Designing a minibinder against the immunity protein CdiI

A phenylalanine on a loop, next door to an aspartate, offered a greasy foothold beside a negative charge. It belonged to our target, the ribonuclease toxin immunity protein CdiI from Pseudomonadota, and facing it was a 90-residue minibinder.

The target sequence: MDFPIVLEENLFPMQAFFNAMPARSLISVLTAFCGGVGAGFNDAVCEFPDELNEGETQFEGVRFYIFDEELTVASSEFFDVLSKVCFIYIERYPDMSEEVGDLLEKLAVRLRERDSSHPH

The starting binder: GGRVFIRNTITLKASEAQVREWIEGDKLSELVDEMKAAFPEEPERTSATVELPSGQPARFLAISEPDGNNVEIYYKESPDKPAKQKIIRL

The two are predicted to dock like this:
Amino acid sequence: MDFPIVLEENLFPMQAFFNAMPARSLISVLTAFCGGVGAGFNDAVCEFPDELNEGETQFEGVRFYIFDEELTVASSEFFDVLSKVCFIYIERYPDMSEEVGDLLEKLAVRLRERDSSHPH
Amino acid sequence: GGRVFIRNTITLKASEAQVREWIEGDKLSELVDEMKAAFPEEPERTSATVELPSGQPARFLAISEPDGNNVEIYYKESPDKPAKQKIIRL
């Protein structure tokens, strides 16, 4: 377990996702997130509303699963936790600091743009 | 849904009493050993779906710490019960 973060009990599916993600996947996962594409590691899944098929119920924010247990979190809460995970990664791999920082900035812009697309 | 990177899950058959023995009887190391043995290329993250006589599966996700001695286990005994976590030492 490369990212041993501990979250409040109500955030358990998100904790499980980041605990299950190996460090070798972080860059590819961040890249996918910047494209509105989630990721999955066994039974732990992260999903974006951009991925919904026609006819599926819309949601705002970011959705996590552990097994069949679902959690939807606000984009800001997701980004706060992801930033902590990325900080752990950069502490271990400081040469990656610029690339991770660039991906986080790109993702922050995308999340703000997505959230502001709602009607007035 | 999203892009799935890895799925290494085994299917087992067991009784509800066996699942309770794994969780409450501190025998999860036996289940984890079987899960890791099924996926020798990636033993640090493995899953099991356990078919029960009731027809409602129990589910397990085992994530090994880098030292290989401690394992974090996410589990759901049935669809009606919340997922839980336990840390074991192998």

Nothing was measured in a lab: the structures were computed, and each effect was judged by a structure prediction model's interface score. Every mutation was made in the binder, on the best design so far.

1. We began with K76M. This strand lysine lay against the target's F67 and formed a salt bridge with its D68. The mutation was predicted to be tolerated, with no real change, and was not kept. Methionine still packed on both residues, so nonpolar contact may have mattered more here than the charge pair.

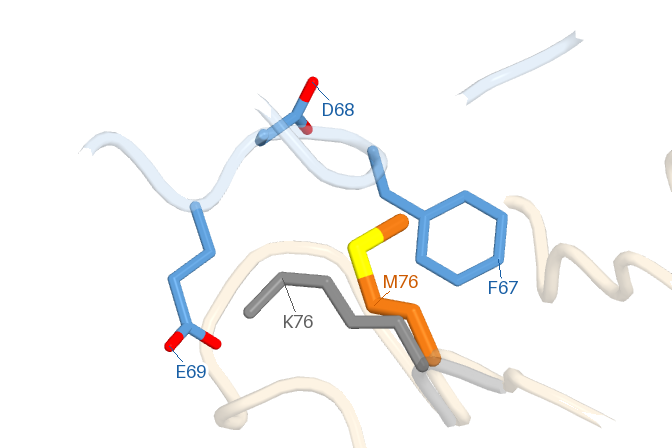
K76M beside target F67, D68 and E69, with the old side chain gray, the new one orange and the target's residues blue. In every panel, a dashed line is a polar contact in that particular model; only those that persist from model to model count as bonds in the text.

2. In T46V/P66E, the strand threonine had only grazed target N42, and the loop proline target M1 and D2. Computed binding went up, and this became the best design so far. Valine still grazed N42, glutamate brushed target M1 and R92, and binder F5 now packed on target G40. Valine suits a strand, and glutamate might be drawn to arginine, but neither mutation could be credited alone.

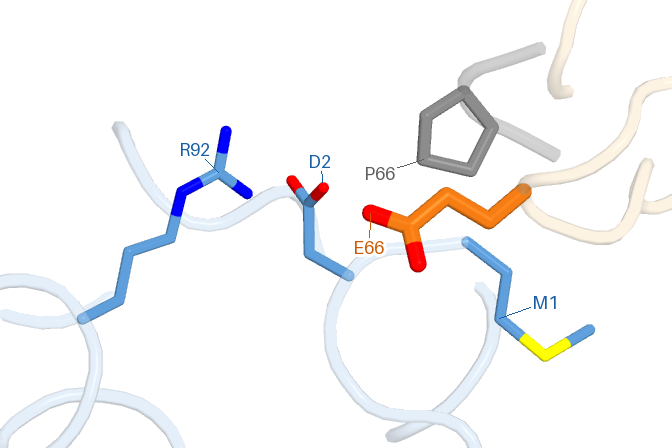
P66E near target M1, D2 and R92.

3. Next came Y74F/K76R. The strand tyrosine sat against the target's F12, A16, I66 and F67 and hydrogen bonded to its Q15, while the lysine paired with its D68. The variant was expected to be a far weaker binder, and no reliable complex emerged. Since position 76 had accepted methionine, the missing tyrosine hydroxyl was a reasonable suspect, though arginine's bulkier tip could also have interfered.

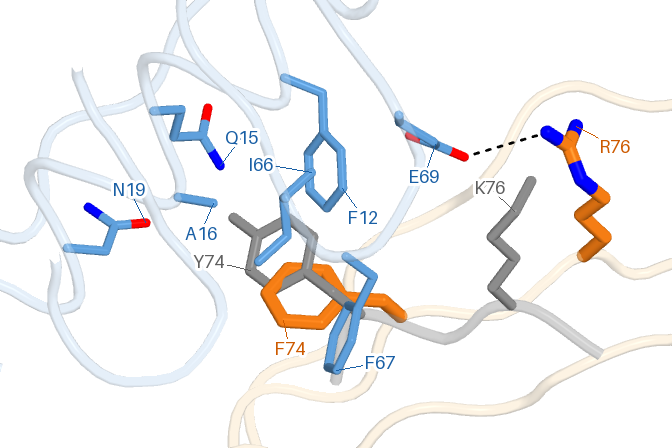
Y74F/K76R with target F12, Q15, A16, N19, I66, F67 and E69.

4. R3Y/S47H replaced a loop arginine that skimmed target V37, G38, A39 and E51, and a strand serine that hydrogen bonded to target N42 and D43. Computed binding fell sharply. Tyrosine made a backbone bond to target G40; histidine kept the bond to D43 but only packed on N42; and binder L61 lost touch with target F67. Perhaps the ring was too large for the serine's place.

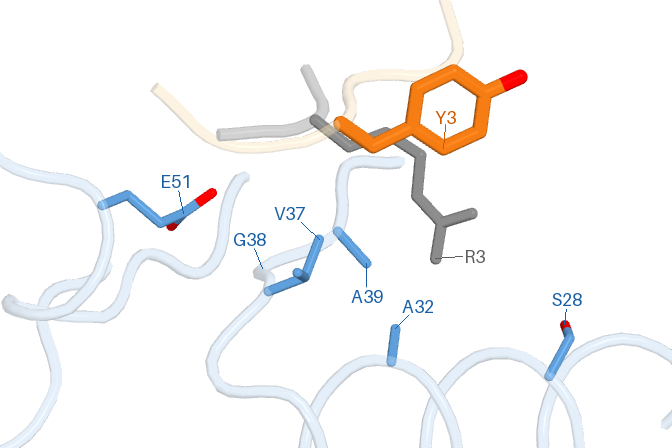
R3Y near target V37, G38, A39 and E51.

5. E42R/P57V/E66P changed a loop glutamate salt-bridged to target R24, a strand proline with no lasting target contact, and the glutamate near target M1 and R92. This was predicted to be severely damaging, leaving no trustworthy placement of the binder. Arginine facing arginine would turn attraction into repulsion, a plausible cause, although the other mutations may have contributed.

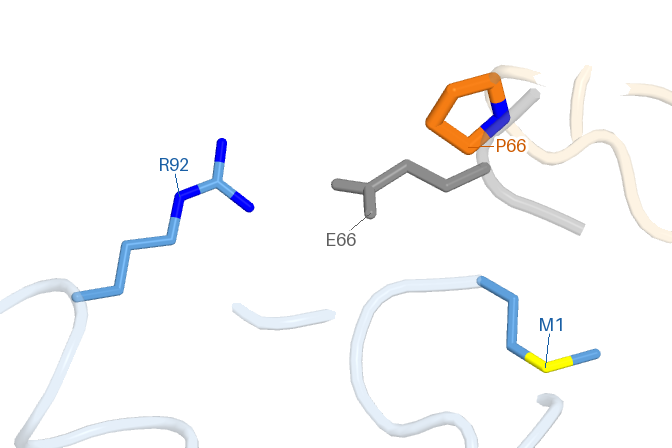
E66P near target M1 and R92, with the variant laid onto the earlier design's pose.

6. G2H/R3Y/I6K rewrote the binder's N-terminal loop, where glycine had no steady contact, arginine skimmed the target around G38, and isoleucine brushed target N42. The variant was far inferior by the score. The binder shifted: histidine made a backbone bond to target E51, but tyrosine and lysine found no steady partner. Binder F5 left target G40 and binder S47 lost target D43, suggesting that this loop helped set the whole pose.

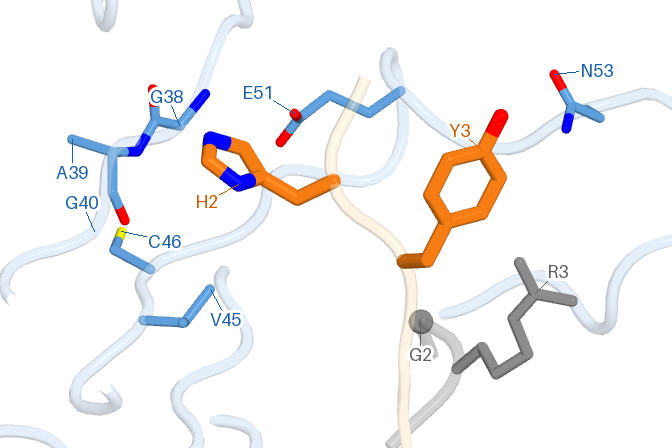
R3Y and G2H near target G38, A39, G40 and E51, with the old binder laid onto the new pose.

7. S47T added just a methyl group to the serine that hydrogen bonded to target N42 and D43. It was predicted to impair binding. Threonine kept those bonds, so the contacts did not explain the loss. Together with the histidine variant, it hinted that there was little spare room here.

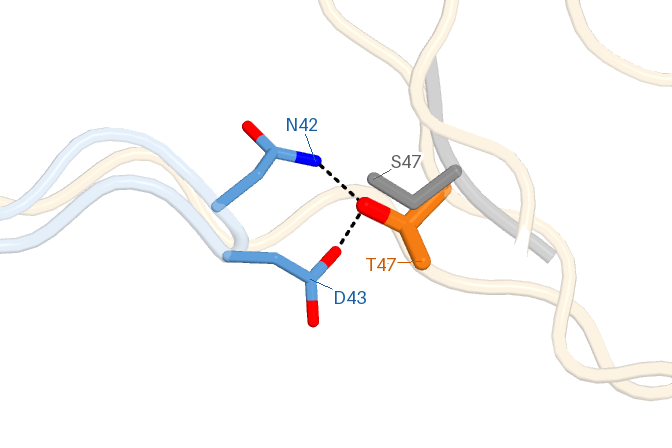
S47T beside target N42 and D43.

8. G2N/L61N/K76F involved the free loop glycine, a strand leucine resting on target N42 and F67, and the lysine beside target F67 and D68. Computed binding dropped steeply, and the model could not settle on a complex. Asparagine would cover a phenyl ring less well than leucine, and a rigid ring at 76 might not fit, but these effects could not be separated.

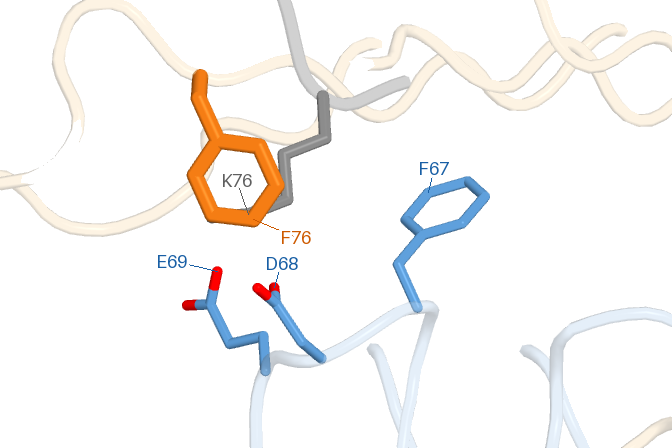
K76F near target F67, D68 and E69, with the variant laid onto the earlier design's pose.

9. E66D/E72V altered the loop glutamate near target M1 and R92 and a strand glutamate that packed on M1. Computed binding was essentially unchanged, and the pair was left behind. Valine still packed on M1, aspartate came near the like charge of target D2, and binder R3 and F5 made backbone bonds to target G40. Small gains and losses may have cancelled.

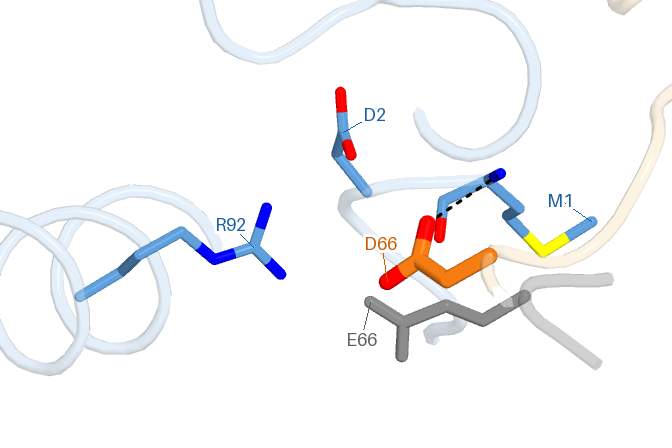
E66D near target M1, D2 and R92.

10. With R3V/L61K/E65K we returned to the arginine near target G38 and the leucine on target N42 and F67, adding a loop glutamate that lay on target M1. A much weaker binder was expected, and no convincing pose was found. This was another polar replacement for L61 in a failed combination, consistent with F67 preferring a hydrophobic neighbor, though short of proof.

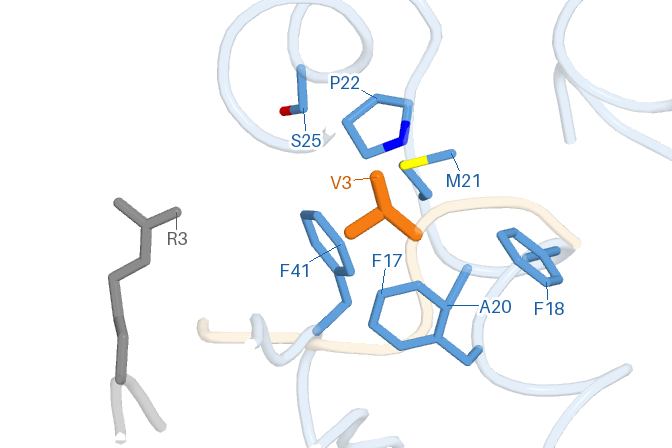
R3V with target A20, M21, P22, S25 and F41, with the variant laid onto the earlier design's pose.

11. E42S/F60Y/E65M changed the salt-bridge partner of target R24, a strand phenylalanine that grazed target D43 and F67, and the glutamate on target M1. The set was predicted to impair binding greatly, with no dependable complex. Losing the charge pair with R24 was again a candidate, but so were the loss of binder E65 and a disturbance of the fold by the new hydroxyl.

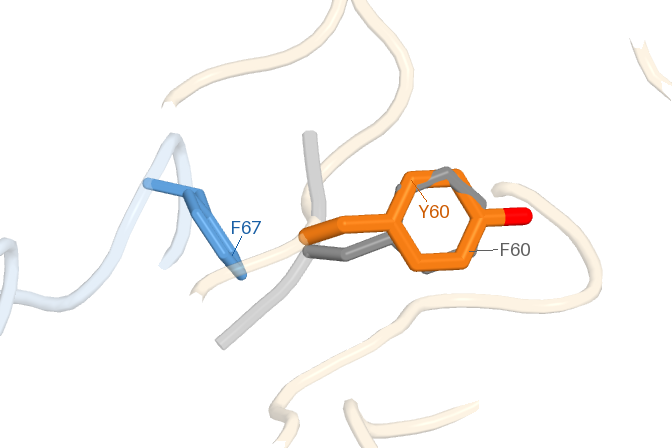
F60Y near target F67.

12. E72A, on its own, shortened the strand glutamate that packed on target M1. This was predicted to be advantageous, and it became the best design so far. Alanine still touched M1, and binder Y74 gained packing on target N19. A smaller side chain may have let the tyrosine settle closer; removing the charge was not obviously enough, since valine had brought no gain alongside E66D.

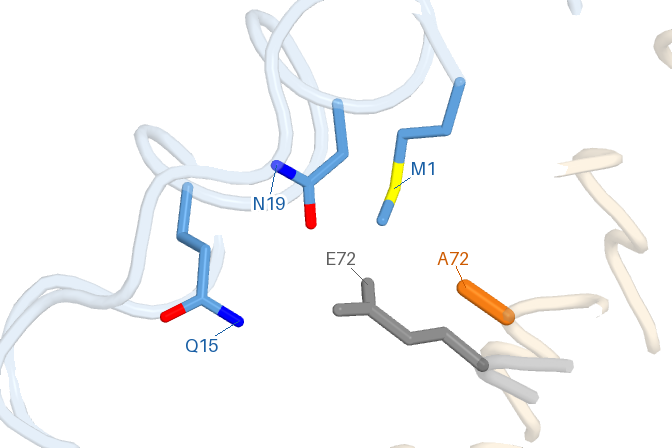
E72A near target M1, Q15 and N19.

13. D33A/Q85V paired a helix aspartate that had no steady target contact with a strand glutamine that packed on target F12. Computed binding went down a long way, and the binder's placement became uncertain. The contacts offered no clear reason: valine ought to suit an aromatic neighbor, and any effect of the aspartate was presumably indirect.

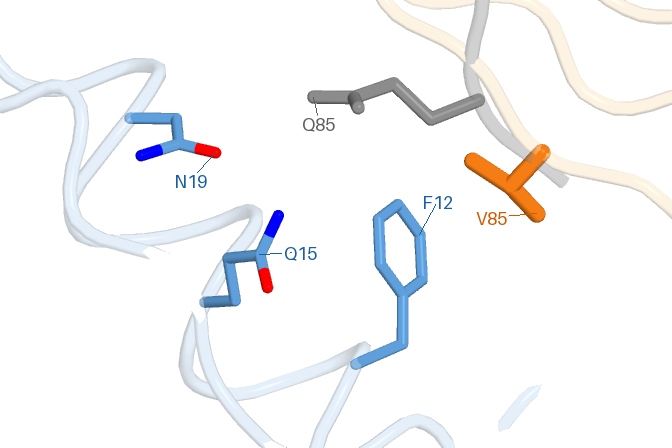
Q85V near target F12, Q15 and N19.

14. I6E put a charge in place of the loop isoleucine that brushed target N42. The variant was about level by the score and was not carried forward. Glutamate bonded to N42 backbone to backbone, an interaction that needs no particular side chain, which may explain the tolerance.

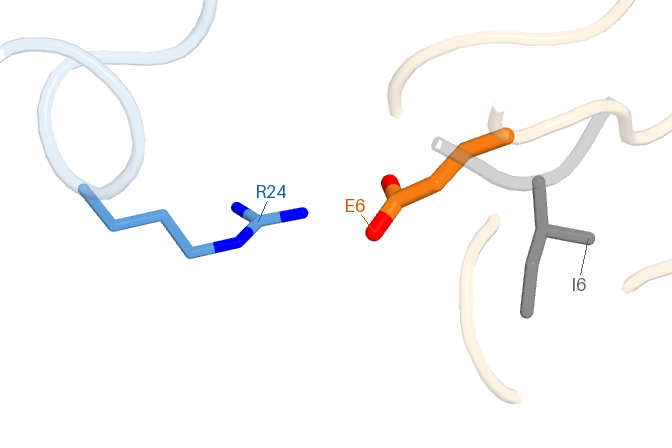
I6E with target R24.

15. A72Q/Y74S/Q85M changed the alanine on target M1, the glutamine on target F12, and the tyrosine that spanned target F12, A16, N19, I66 and F67 while hydrogen bonding to Q15 and N19. The prediction was that this was highly damaging, and no credible complex formed. Serine could neither fill the ring's space nor reach as far with its hydroxyl, making it the likeliest cause.

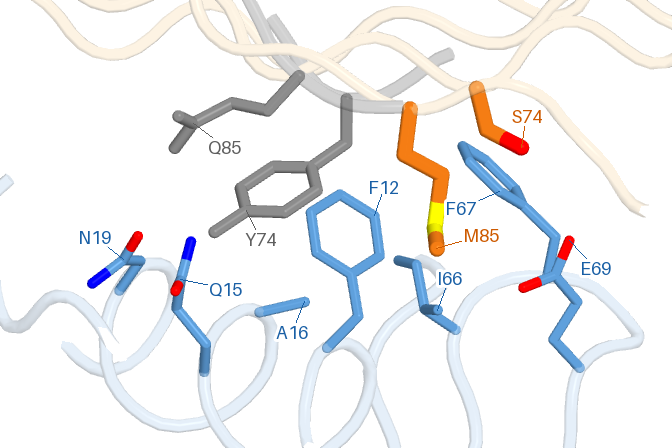
Y74S and Q85M with target F12, Q15, A16, N19, I66 and F67, with the variant laid onto the earlier design's pose.

16. R7D/E34L/Q85V combined a loop arginine that grazed target N42, a helix glutamate without steady target contact, and the glutamine on target F12. Together they were predicted to improve binding, giving a new best design so far. Valine packed on F12, aspartate grazed N42, and leucine made no steady contact. Binder I6 gained backbone bonds to target G40 and N42 and packed on F41, while binder R45 gave up contacts with F41 and N42 and no longer sat close to target R24. Better strand pairing and less repulsion may have helped, though no single mutation could claim the gain. Valine's acceptance here cast suspicion on D33A in variant 13.

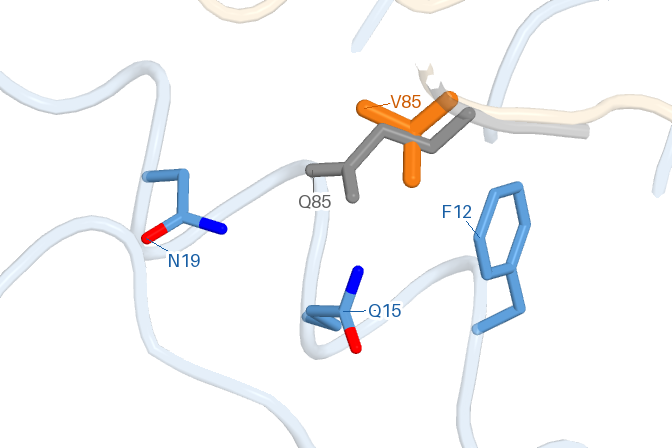
Q85V beside target F12, Q15 and N19.

17. R59A/V85T trimmed a strand arginine that lay on target F67 and made the valine on target F12 more polar. The result was markedly inferior by the score, with no reliable pose. Both mutations reduced nonpolar cover for an aromatic ring, so either might have been responsible.

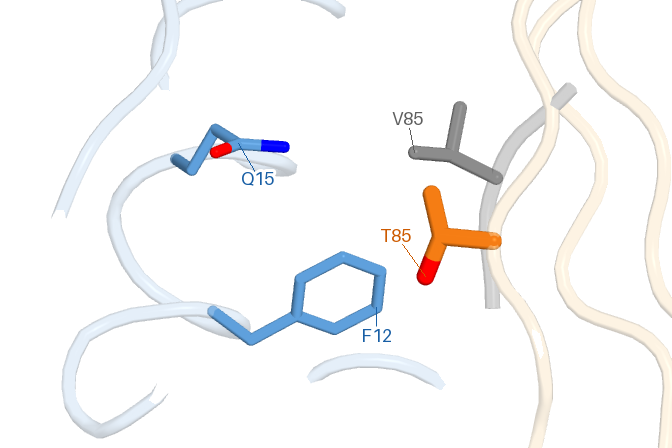
V85T near target F12 and Q15, with the variant laid onto the earlier design's pose.

18. In F5K/S47E/E66P, the loop phenylalanine had nestled against target S28, V29, A39 and F41, with a backbone bond to G40. The serine bonded to target N42 and D43, and the glutamate had come to pack on target A23 and bond to its backbone. Computed binding went down heavily. Lysine barely reached target G40 and N42, proline moved onto target F3, and the new glutamate, though still hydrogen bonded, faced the like charge of D43. Lost hydrophobic packing and repulsion probably both counted.

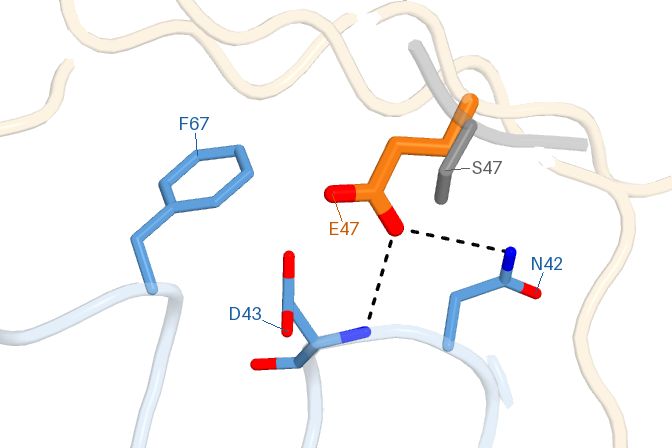
S47E beside target N42, D43 and F67.

The overall best was variant 16, carrying R7D/E34L/T46V/P66E/E72A/Q85V. It was expected to be a much stronger binder than the start, and its interface was modelled with confidence.

Its sequence: GGRVFIDNTITLKASEAQVREWIEGDKLSELVDLMKAAFPEEPERVSATVELPSGQPARFLAISEEDGNNVAIYYKESPDKPAKVKIIRL

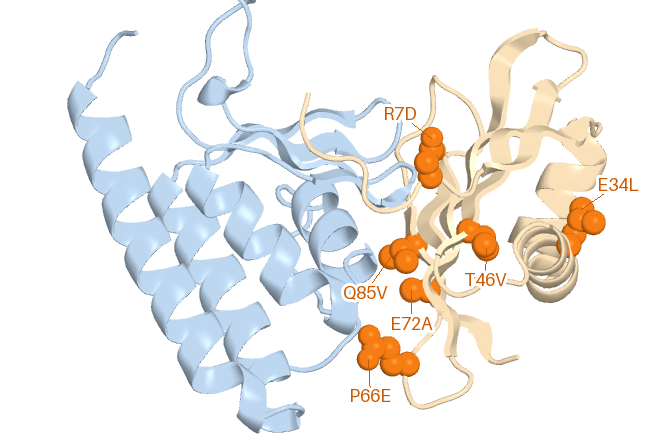
The final complex, with the target pale blue, the binder pale orange and side chains that differ from the start as orange spheres.

So what did this target want? The predictions favored nonpolar cover for its F67 and F12, supplied by binder L61, V85 and the long stems of R59 and K76, around a tyrosine at 74 that also hydrogen bonded to target Q15 and N19. They favored backbone pairing between the binder's N-terminal loop and the target's G40 to N42 strand, with hydrophobic F5 tucked alongside. They also favored a small serine at 47 facing target N42 and D43, an acid at 42 facing target R24, and alanine at 72.

The things to avoid were larger side chains at 47, polar ones at 5 or 61, loss of the tyrosine, and like charges opposite target R24 or D43. Only the preferences at 47 and 72, and the tolerance at 6 and 76, came from single mutations; the rest was inferred from combinations and modelled contacts.